# Designing a minibinder for a charged, loop-rich site on a RelE/ParE toxin

A surface of loops rich in aspartate and arginine is a demanding place to bind. Its charged groups are already well served by water, and a binder has to repay the cost of covering them. That is the problem posed by this site on a type II toxin-antitoxin system RelE/ParE family toxin from Actinomycetes.

Target sequence, possibly one domain of the protein: MSPKRGDRVTVPPPDDEWDVRFGTSEAVRGWEELCRLALSNTRRCLEALRNGPRSRSNHERQHRLRGDLATHRHNGRDLEQWEYEVTSGGRVRYVINDDDHTVWIIYASPRHPKDTDR

Starting 70-residue minibinder: DREEEVRTMFNSMKARLRNLLRKGRLSREEMREKLRKHAEKNFDLPGIGVSDEEVDELIERAIEEVARER

Structure prediction before any mutation:
């Protein structure tokens, strides 16, 4: 809470910014791969999630999933699930928890299975 | 569908207000302003098909319901 000597200097986020967190270990690993392979696009993804996880103005990159993927159970709650297209093959799936103004990244991968392009 | 999106937006407004009130007091005018900003930033209001009047009504209802919880 209180900063200590040696800590990075920060400010609290504004009250309308979403808190973006990892919801699974798989998401951590996939995100790290995305950072290594496509850092600039991955940074853009994080910024988009912080600013508006439900953005409709970025529909080439962000969209709500449908059908069986429309919700995902996270910590005992079914939350709406979205996908961000980081690169032509890279994907980030996340769920939105309005109760704590948090986006949970559930899945991340730089690899697009060959059968999803056909 | 539209009704599902309106319900999601309304529930999101209430959650937003609860989070804001945890951090401190807000006047009713401040609540309205922050909830309108939240709705406009997080939802495609024209695409859903809600009017400014409908959004105002949802905001007032959200304020009343959250107040009742406290």
């Amino acid at each position: 809470m209180s900063p200590k000597r040696g800590d990075r200097v920060t400010v609290p986020p504004p009250d309308d910014e979403w808190d973006v967190r990892f919801g699974t270990s798989e998401a951590v690993r996939g995100w790290e791969e995305l950072c290594r392979l496509a850092l600039s696009n991955t940074r853009r993804c994080l910024e988009a999630l912080r600013n508006g996880p439900r953005s409709r103005s970025n529909h080439e990159r962000q969209h709500r999933l449908r059908g069986d993927l429309a919700t995902h159970r996270h910590n005992g709650r079914d939350l709406e699930q979205w996908e961000y297209e980081v690169t032509s093959g890279g994907r980030v799936r996340y769920v939105i928890n309005d109760d704590d103004h948090t986006v949970w990244i559930i899945y991340a991968s730089p690899r697009h299975p060959k059968d999803t392009d056909r | 569908d539209r009704e599902e999106e309106v319900r999601t937006m309304f529930n999101s407004m209430k959650a937003r207000l609860r989070n804001l009130l945890r951090k401190g007091r807000l006047s009713r005018e401040e609540m309205r302003e922050k909830l309108r900003k939240h709705a406009e930033k997080n939802f495609d209001l024209p695409g859903i098909g809600v009017s400014d009047e409908e959004v105002d009504e949802l905001i007032e209802r959200a304020i009343e319901e959250v107040a009742r919880e406290r």

All structures and changes in binding described here are predictions, with no measurement behind them.

At the start, the binder's helix 1 meets target Asp15, Asp98, Asp99 and His101. Helix 2 reaches target Asp15, Asp16 and Trp18, and the following loop lies against target Arg54 and Arg56. Each variant is made from, and compared with, the best design so far, called the template.

## 1. R16F

With R16F in helix 1, predicted binding is stronger. Binder Arg16 forms a salt bridge and a backbone hydrogen bond with target Asp15 and rests against His101. Phenylalanine gives up those polar links and lies against target Asp16 and His101, suggesting that a ring covering this surface is worth more than the charge pair. Phe16 enters the template.

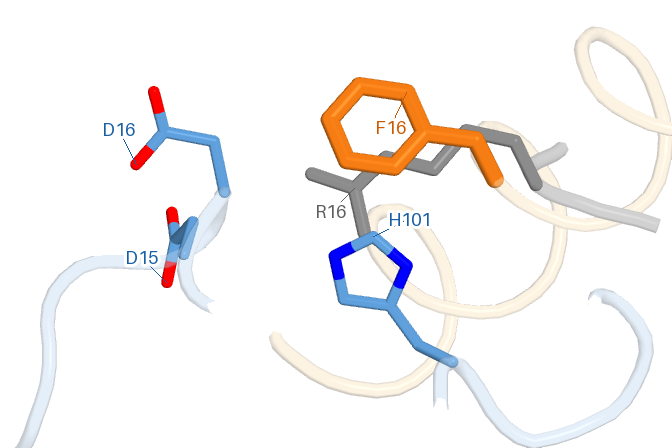
R16F near target Asp15, Asp16 and His101, with the old side chain in gray, the new one in orange and target residues in blue. Dashes in these pictures mark polar contacts in a single prediction; the text counts only contacts that most of the models share.

## 2. L20R

The modelled interface deteriorates with L20R, one turn further along helix 1. Binder Leu20 sits against target Asp15. Arginine could in principle pair with that carboxylate, but the variant cannot be placed reliably, so its contacts offer no explanation. Leu20 stays.

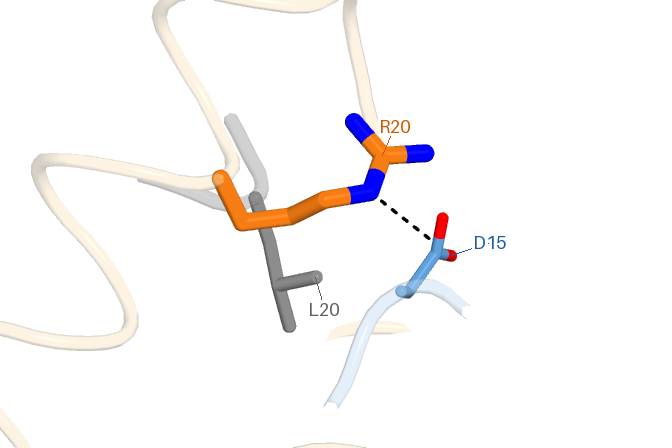
L20R beside target Asp15.

## 3. K23H

K23H, also in helix 1, weakens predicted binding. Binder Lys23 makes a salt bridge with target Asp15, which a shorter, mostly neutral histidine would be unlikely to reproduce. That remains an inference, because the new binding geometry is uncertain. The template keeps lysine.

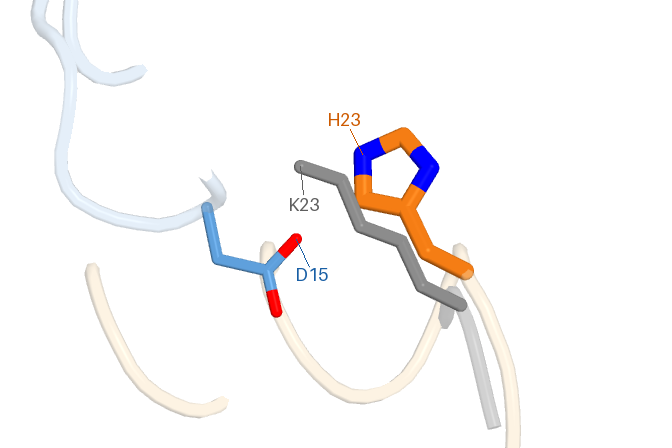
K23H with target Asp15.

## 4. N42Q+D44Y

When N42Q+D44Y alters the end of helix 2 and the adjoining loop, the modelled interface improves. Binder Gln42 keeps asparagine's hydrogen bond and packing with target Trp18 and adds a hydrogen bond to the Asn51 backbone. Binder Tyr44 lies against target Arg56, as the aspartate does, but offers a broader surface.

Elsewhere, binder Glu4 gains a salt bridge to target Arg64, while binder Lys37 loses its bridge to target Asp16. Both replacements are carried forward, and this variant alone cannot divide the credit.

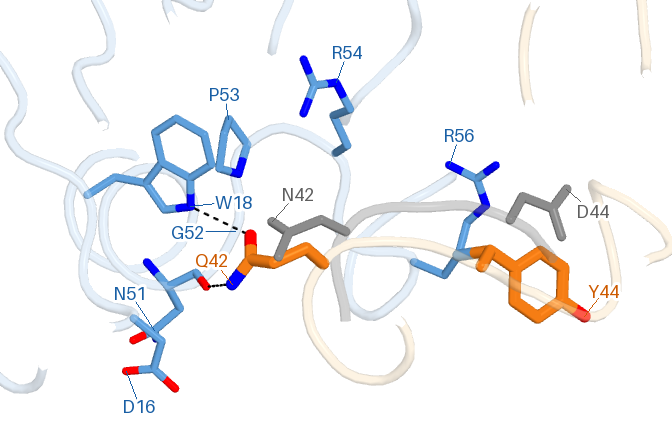
N42Q+D44Y among target Asp16, Trp18, Asn51, Gly52, Pro53, Arg54 and Arg56.

## 5. H38Y

Predicted binding strengthens with H38Y in helix 2. Binder His38 has no persistent partner on the target, whereas tyrosine reaches target Asp16 and His101. The larger ring probably spans a gap between the helix and the site. Nearby, binder Gln42 gains a hydrogen bond to target Asp16, and the salt bridge to target Asp15 passes from binder Lys23 to Lys34. Tyr38 joins the template.

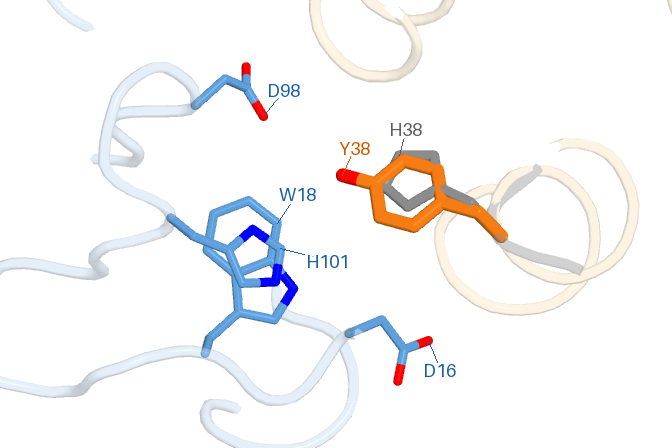
H38Y with target Asp16, Trp18, Asp98 and His101.

## 6. Q42N

Q42N restores the original residue in helix 2, and predicted binding is weaker. Asparagine still hydrogen-bonds to target Trp18 and gains a main-chain hydrogen bond with Ser55. However, it loses glutamine's packing against target Trp18 and its bonds to Asp16 and the Asn51 backbone. Since both side chains end in an amide, glutamine's extra reach is the likely advantage. Gln42 contributes in its own right and is retained.

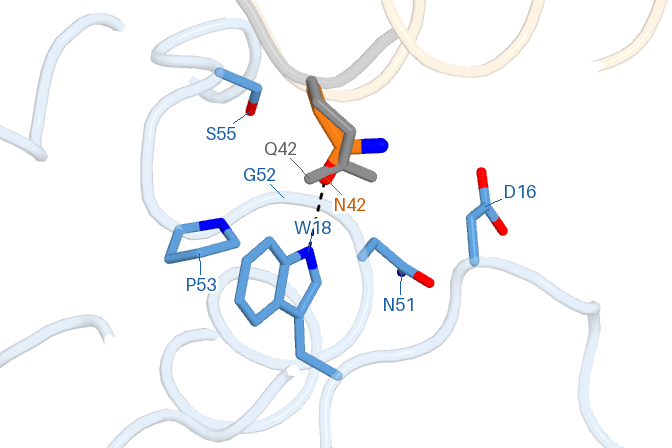
Q42N amid target Asp16, Trp18, Asn51, Gly52, Pro53 and Ser55.

## 7. Y44G

Removing a loop side chain through Y44G makes the modelled interface deteriorate. In the current template, Tyr44 leans on target Arg56 and His59, while glycine holds no lasting contact. Lost surface and a more flexible loop could both contribute. Tyr44 remains.

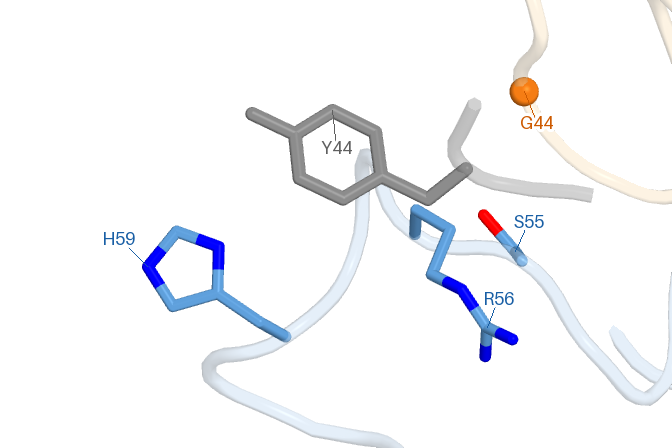
Y44G near target Ser55, Arg56 and His59.

## 8. F10K

F10K in helix 1 leaves predicted binding about the same. Neither phenylalanine nor lysine engages the target consistently, which probably explains why such a large chemical change matters so little. The replacement is not adopted.

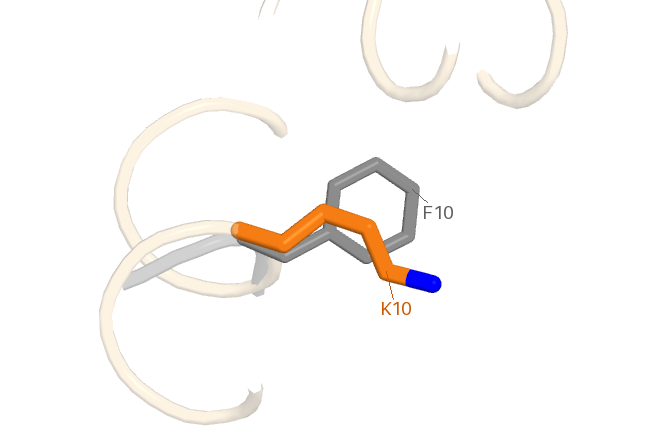
F10K, with no target residue near enough to be drawn.

## 9. F16R

Returning to arginine in helix 1 with F16R gives weaker predicted binding. Binder Phe16 now covers target Asp15 and Asp16; arginine pairs with the former and still touches the latter. Its neighbours fare less well, as binder Leu20 and Lys34 lose their contacts with target Asp15, and binder Tyr38 comes away from target Asp16. The ring seems to support a cluster of interactions that arginine disturbs. Phe16 is kept.

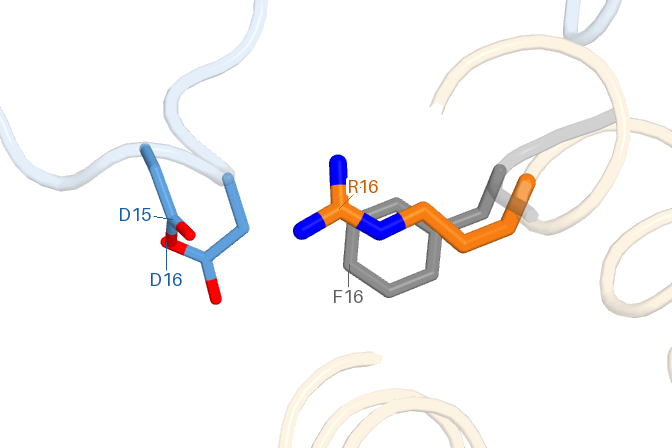
F16R beside target Asp15 and Asp16.

## 10. Y44F

The modelled interface holds roughly level under Y44F in the loop. Tyrosine rests on target Arg56 and His59, while phenylalanine only grazes Arg54 and Ser55, so the contacts do not readily explain the tie. Taken with the glycine result, it suggests that the ring matters more than the hydroxyl. The template retains tyrosine.

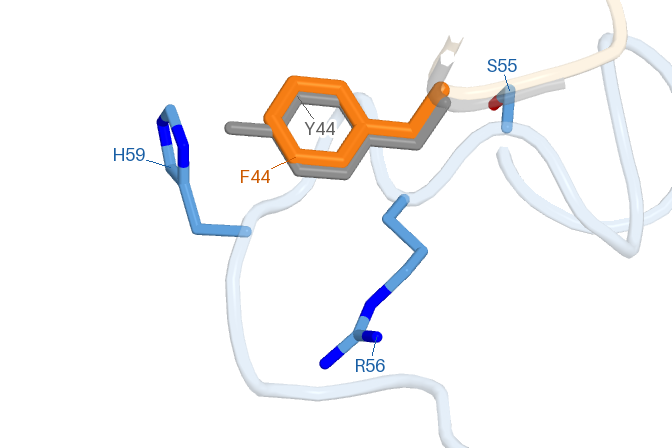
Y44F with target Ser55, Arg56 and His59.

## 11. K41S+Q42E

Predicted binding is far weaker with K41S+Q42E in helix 2. In the template, Lys41 packs and forms a salt bridge with target Asp16, and binder Gln42 hydrogen-bonds to target Asp16, Trp18 and Asn51. The variant has no dependable bound arrangement. Removing a positive charge and adding a negative one beside an aspartate is plausibly unfavorable, but neither replacement can be blamed alone. Both are dropped.

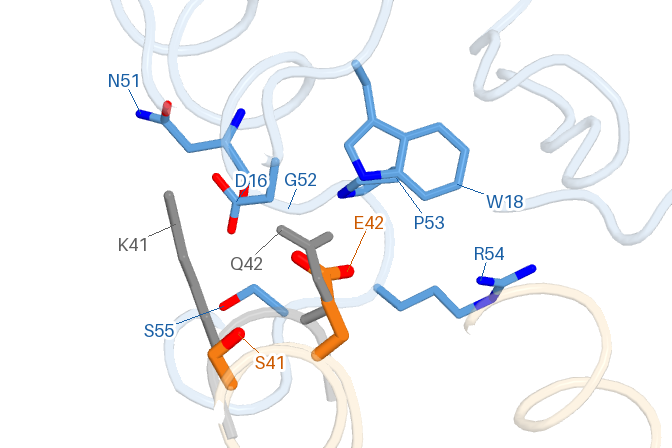
K41S+Q42E among target Asp16, Trp18, Asn51, Gly52, Pro53, Arg54 and Ser55.

## 12. F16L

With F16L in helix 1, the modelled interface deteriorates sharply. Leucine keeps phenylalanine's contact with target Asp16 but not with Asp15. Binder Glu4 and Ala15 also lose their respective contacts with target Arg64 and Asp98, and new hydrogen bonds from binder Tyr38 and Lys41 do not compensate. Leucine costs more than arginine does here, suggesting that a flat group with enough reach matters more than hydrophobicity alone. Phe16 stays.

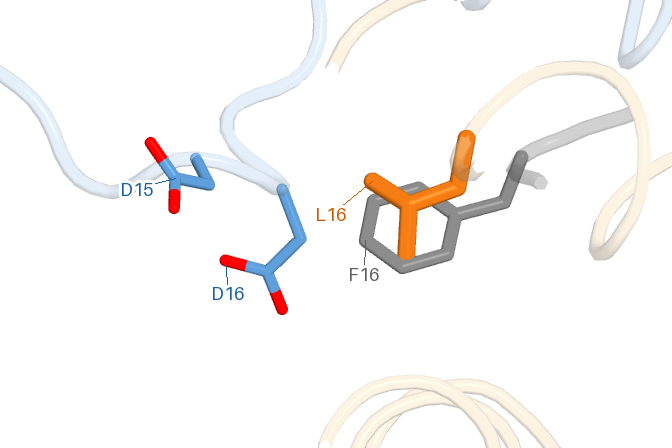
F16L next to target Asp15 and Asp16.

## 13. N19L

N19L in helix 1 yields stronger predicted binding. Binder Asn19 bonds to the target backbone in the starting design but has no stable contact in the current template. Leucine settles against target His101, although binder Ser12 loses its packing against target Asp98. Exchanging an idle amide for a nonpolar group that meets the histidine ring is the probable benefit. Leu19 is carried forward.

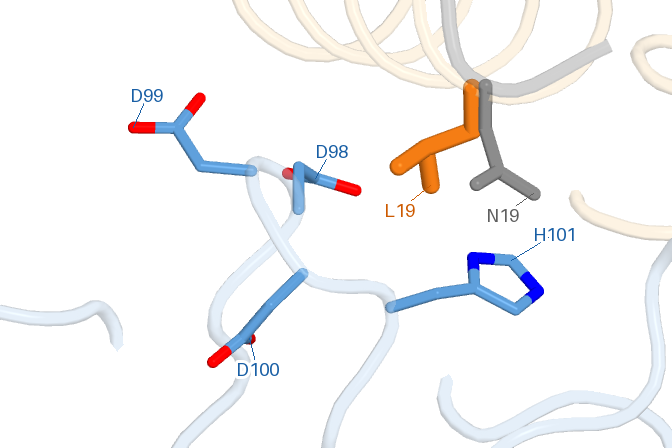
N19L near target Asp98, Asp99, Asp100 and His101.

## 14. A15R+K41R

A15R+K41R puts an arginine into helices 1 and 2, and the modelled interface deteriorates. Binder Arg15 keeps alanine's contact with target Asp98 and adds packing and a salt bridge with Asp99. Binder Arg41 preserves the bridge to target Asp16 but loses lysine's packing there and the backbone hydrogen bond to Ser55. An added charge pair thus brings no net gain, though either replacement could be responsible. Neither is kept.

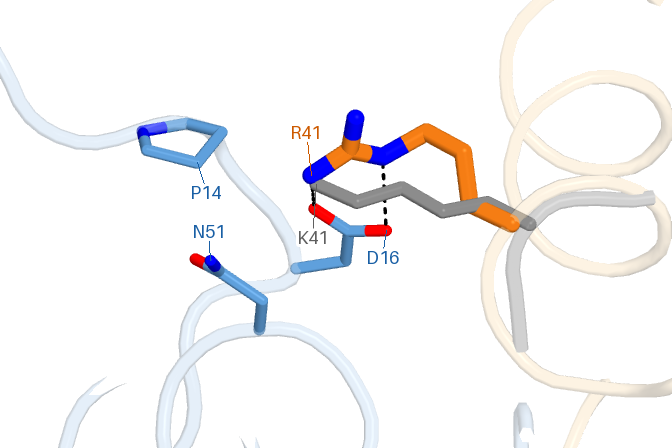
K41R with target Pro14, Asp16 and Asn51.

## 15. A15N

A15N in helix 1 makes predicted binding much weaker. Alanine and asparagine both sit against target Asp98, so the contacts do not account for the loss. Asparagine's low helix propensity or the cost of burying its amide may be involved. Ala15 remains.

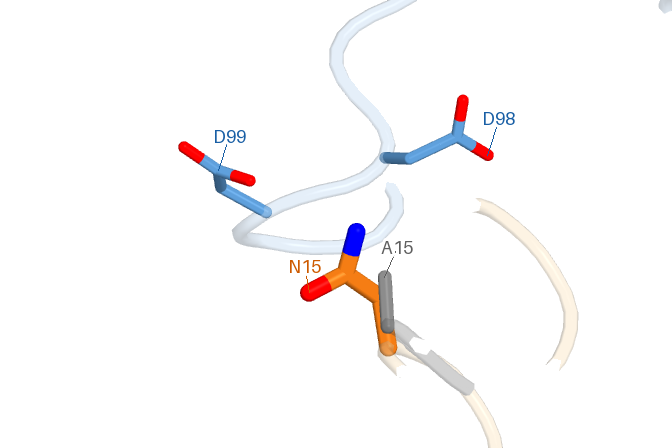
A15N beside target Asp98 and Asp99.

## 16. T8E

Weaker predicted binding follows T8E in helix 1. Binder Thr8 only brushes target Arg54, Arg64 and Glu80. Glutamate forms a salt bridge with target Arg64 but also approaches the negative charge of Glu80, and that repulsion may outweigh the attraction. The template keeps threonine.

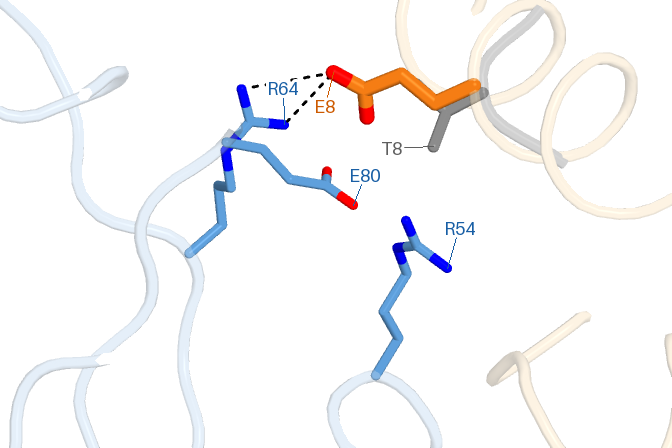
T8E near target Arg54, Arg64 and Glu80.

## 17. F43E

The modelled interface deteriorates greatly with the loop replacement F43E. Binder Phe43 lies against target Arg54. Glutamate instead hydrogen-bonds along target Ser55, Arg56 and Ser57. Despite other new contacts from helix 1, binder Gln42 loses its bond to target Asp16 and binder Tyr44 leaves target Arg56. The new polar bonds probably cannot repay the lost ring and the cost of taking a carboxylate out of water. Phe43 is retained.

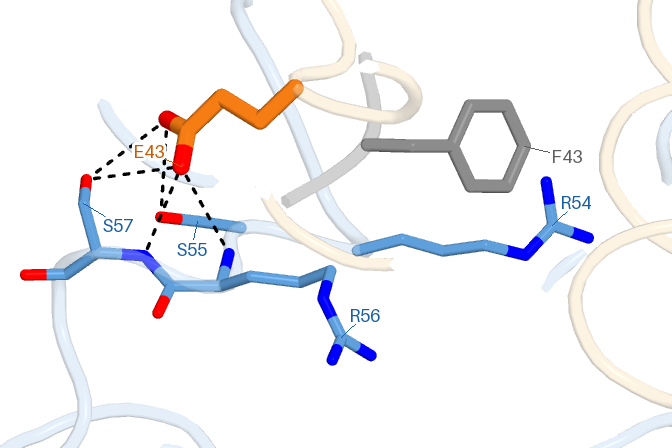
F43E alongside target Arg54, Ser55, Arg56 and Ser57.

## 18. Y38H

Y38H brings histidine back to helix 2 and weakens predicted binding. Where tyrosine presses against target Asp16 and His101, histidine merely skims His101. Binder Gln42 also loses its hydrogen bond to target Asp16, even as binder Phe16, Lys23 and Lys41 gain contacts. This mirrors variant 5 and suggests that tyrosine both fills space and helps position the glutamine. Tyr38 stays.

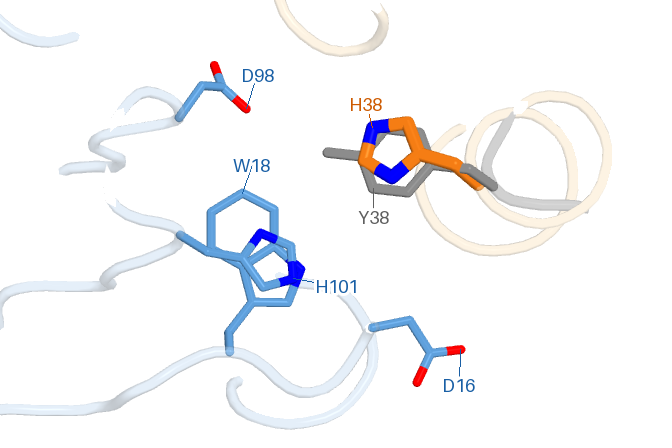
Y38H with target Asp16, Trp18, Asp98 and His101.

## The final design

The best design is variant 13, which carries R16F+N19L+H38Y+N42Q+D44Y relative to the start. Its predicted binding is far stronger than that of the starting design, and its interface is modelled with confidence.

Final sequence: DREEEVRTMFNSMKAFLRLLLRKGRLSREEMREKLRKYAEKQFYLPGIGVSDEEVDELIERAIEEVARER

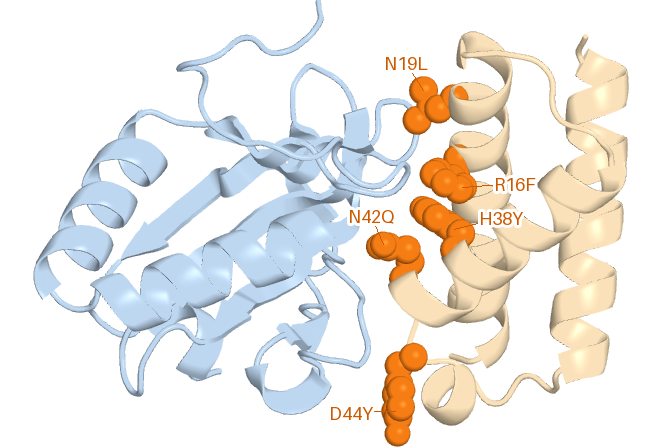
The whole final complex, with the target in pale blue, the binder in pale orange and side chains that differ from the start as orange spheres.

## What this target wants from a binder

Despite the site's charge, the predictions favor covering much of it with aromatic and nonpolar side chains. Binder Phe16 and Tyr38, flanked by Leu19 and Leu20, cover target Asp15, Asp16 and His101. In the binder's loop, Phe43 meets target Arg54 and Tyr44 meets target Arg56, though phenylalanine serves about equally well at position 44.

The favored polar contacts appear to depend on placement. Glutamine at binder position 42 has the length to link target Asp16, Trp18 and Asn51. Binder Glu4, Lys34 and Lys41 pair with target Arg64, Asp15 and Asp16 respectively, and binder Ser12 hydrogen-bonds to target Arg54 and Asp98, although none of these is tested alone. Alanine is preferred to asparagine at binder position 15, and lysine to histidine at 23, while position 10 tolerates lysine.

The predictions disfavor giving up the binder's six-membered rings at 16, 38, 43 and 44, shortening Gln42, or making positions 41 and 42 jointly more acidic. They also disfavor arginine at 16 or 20 and glutamate at 8 or 43, even though each has an opposite charge nearby on the target.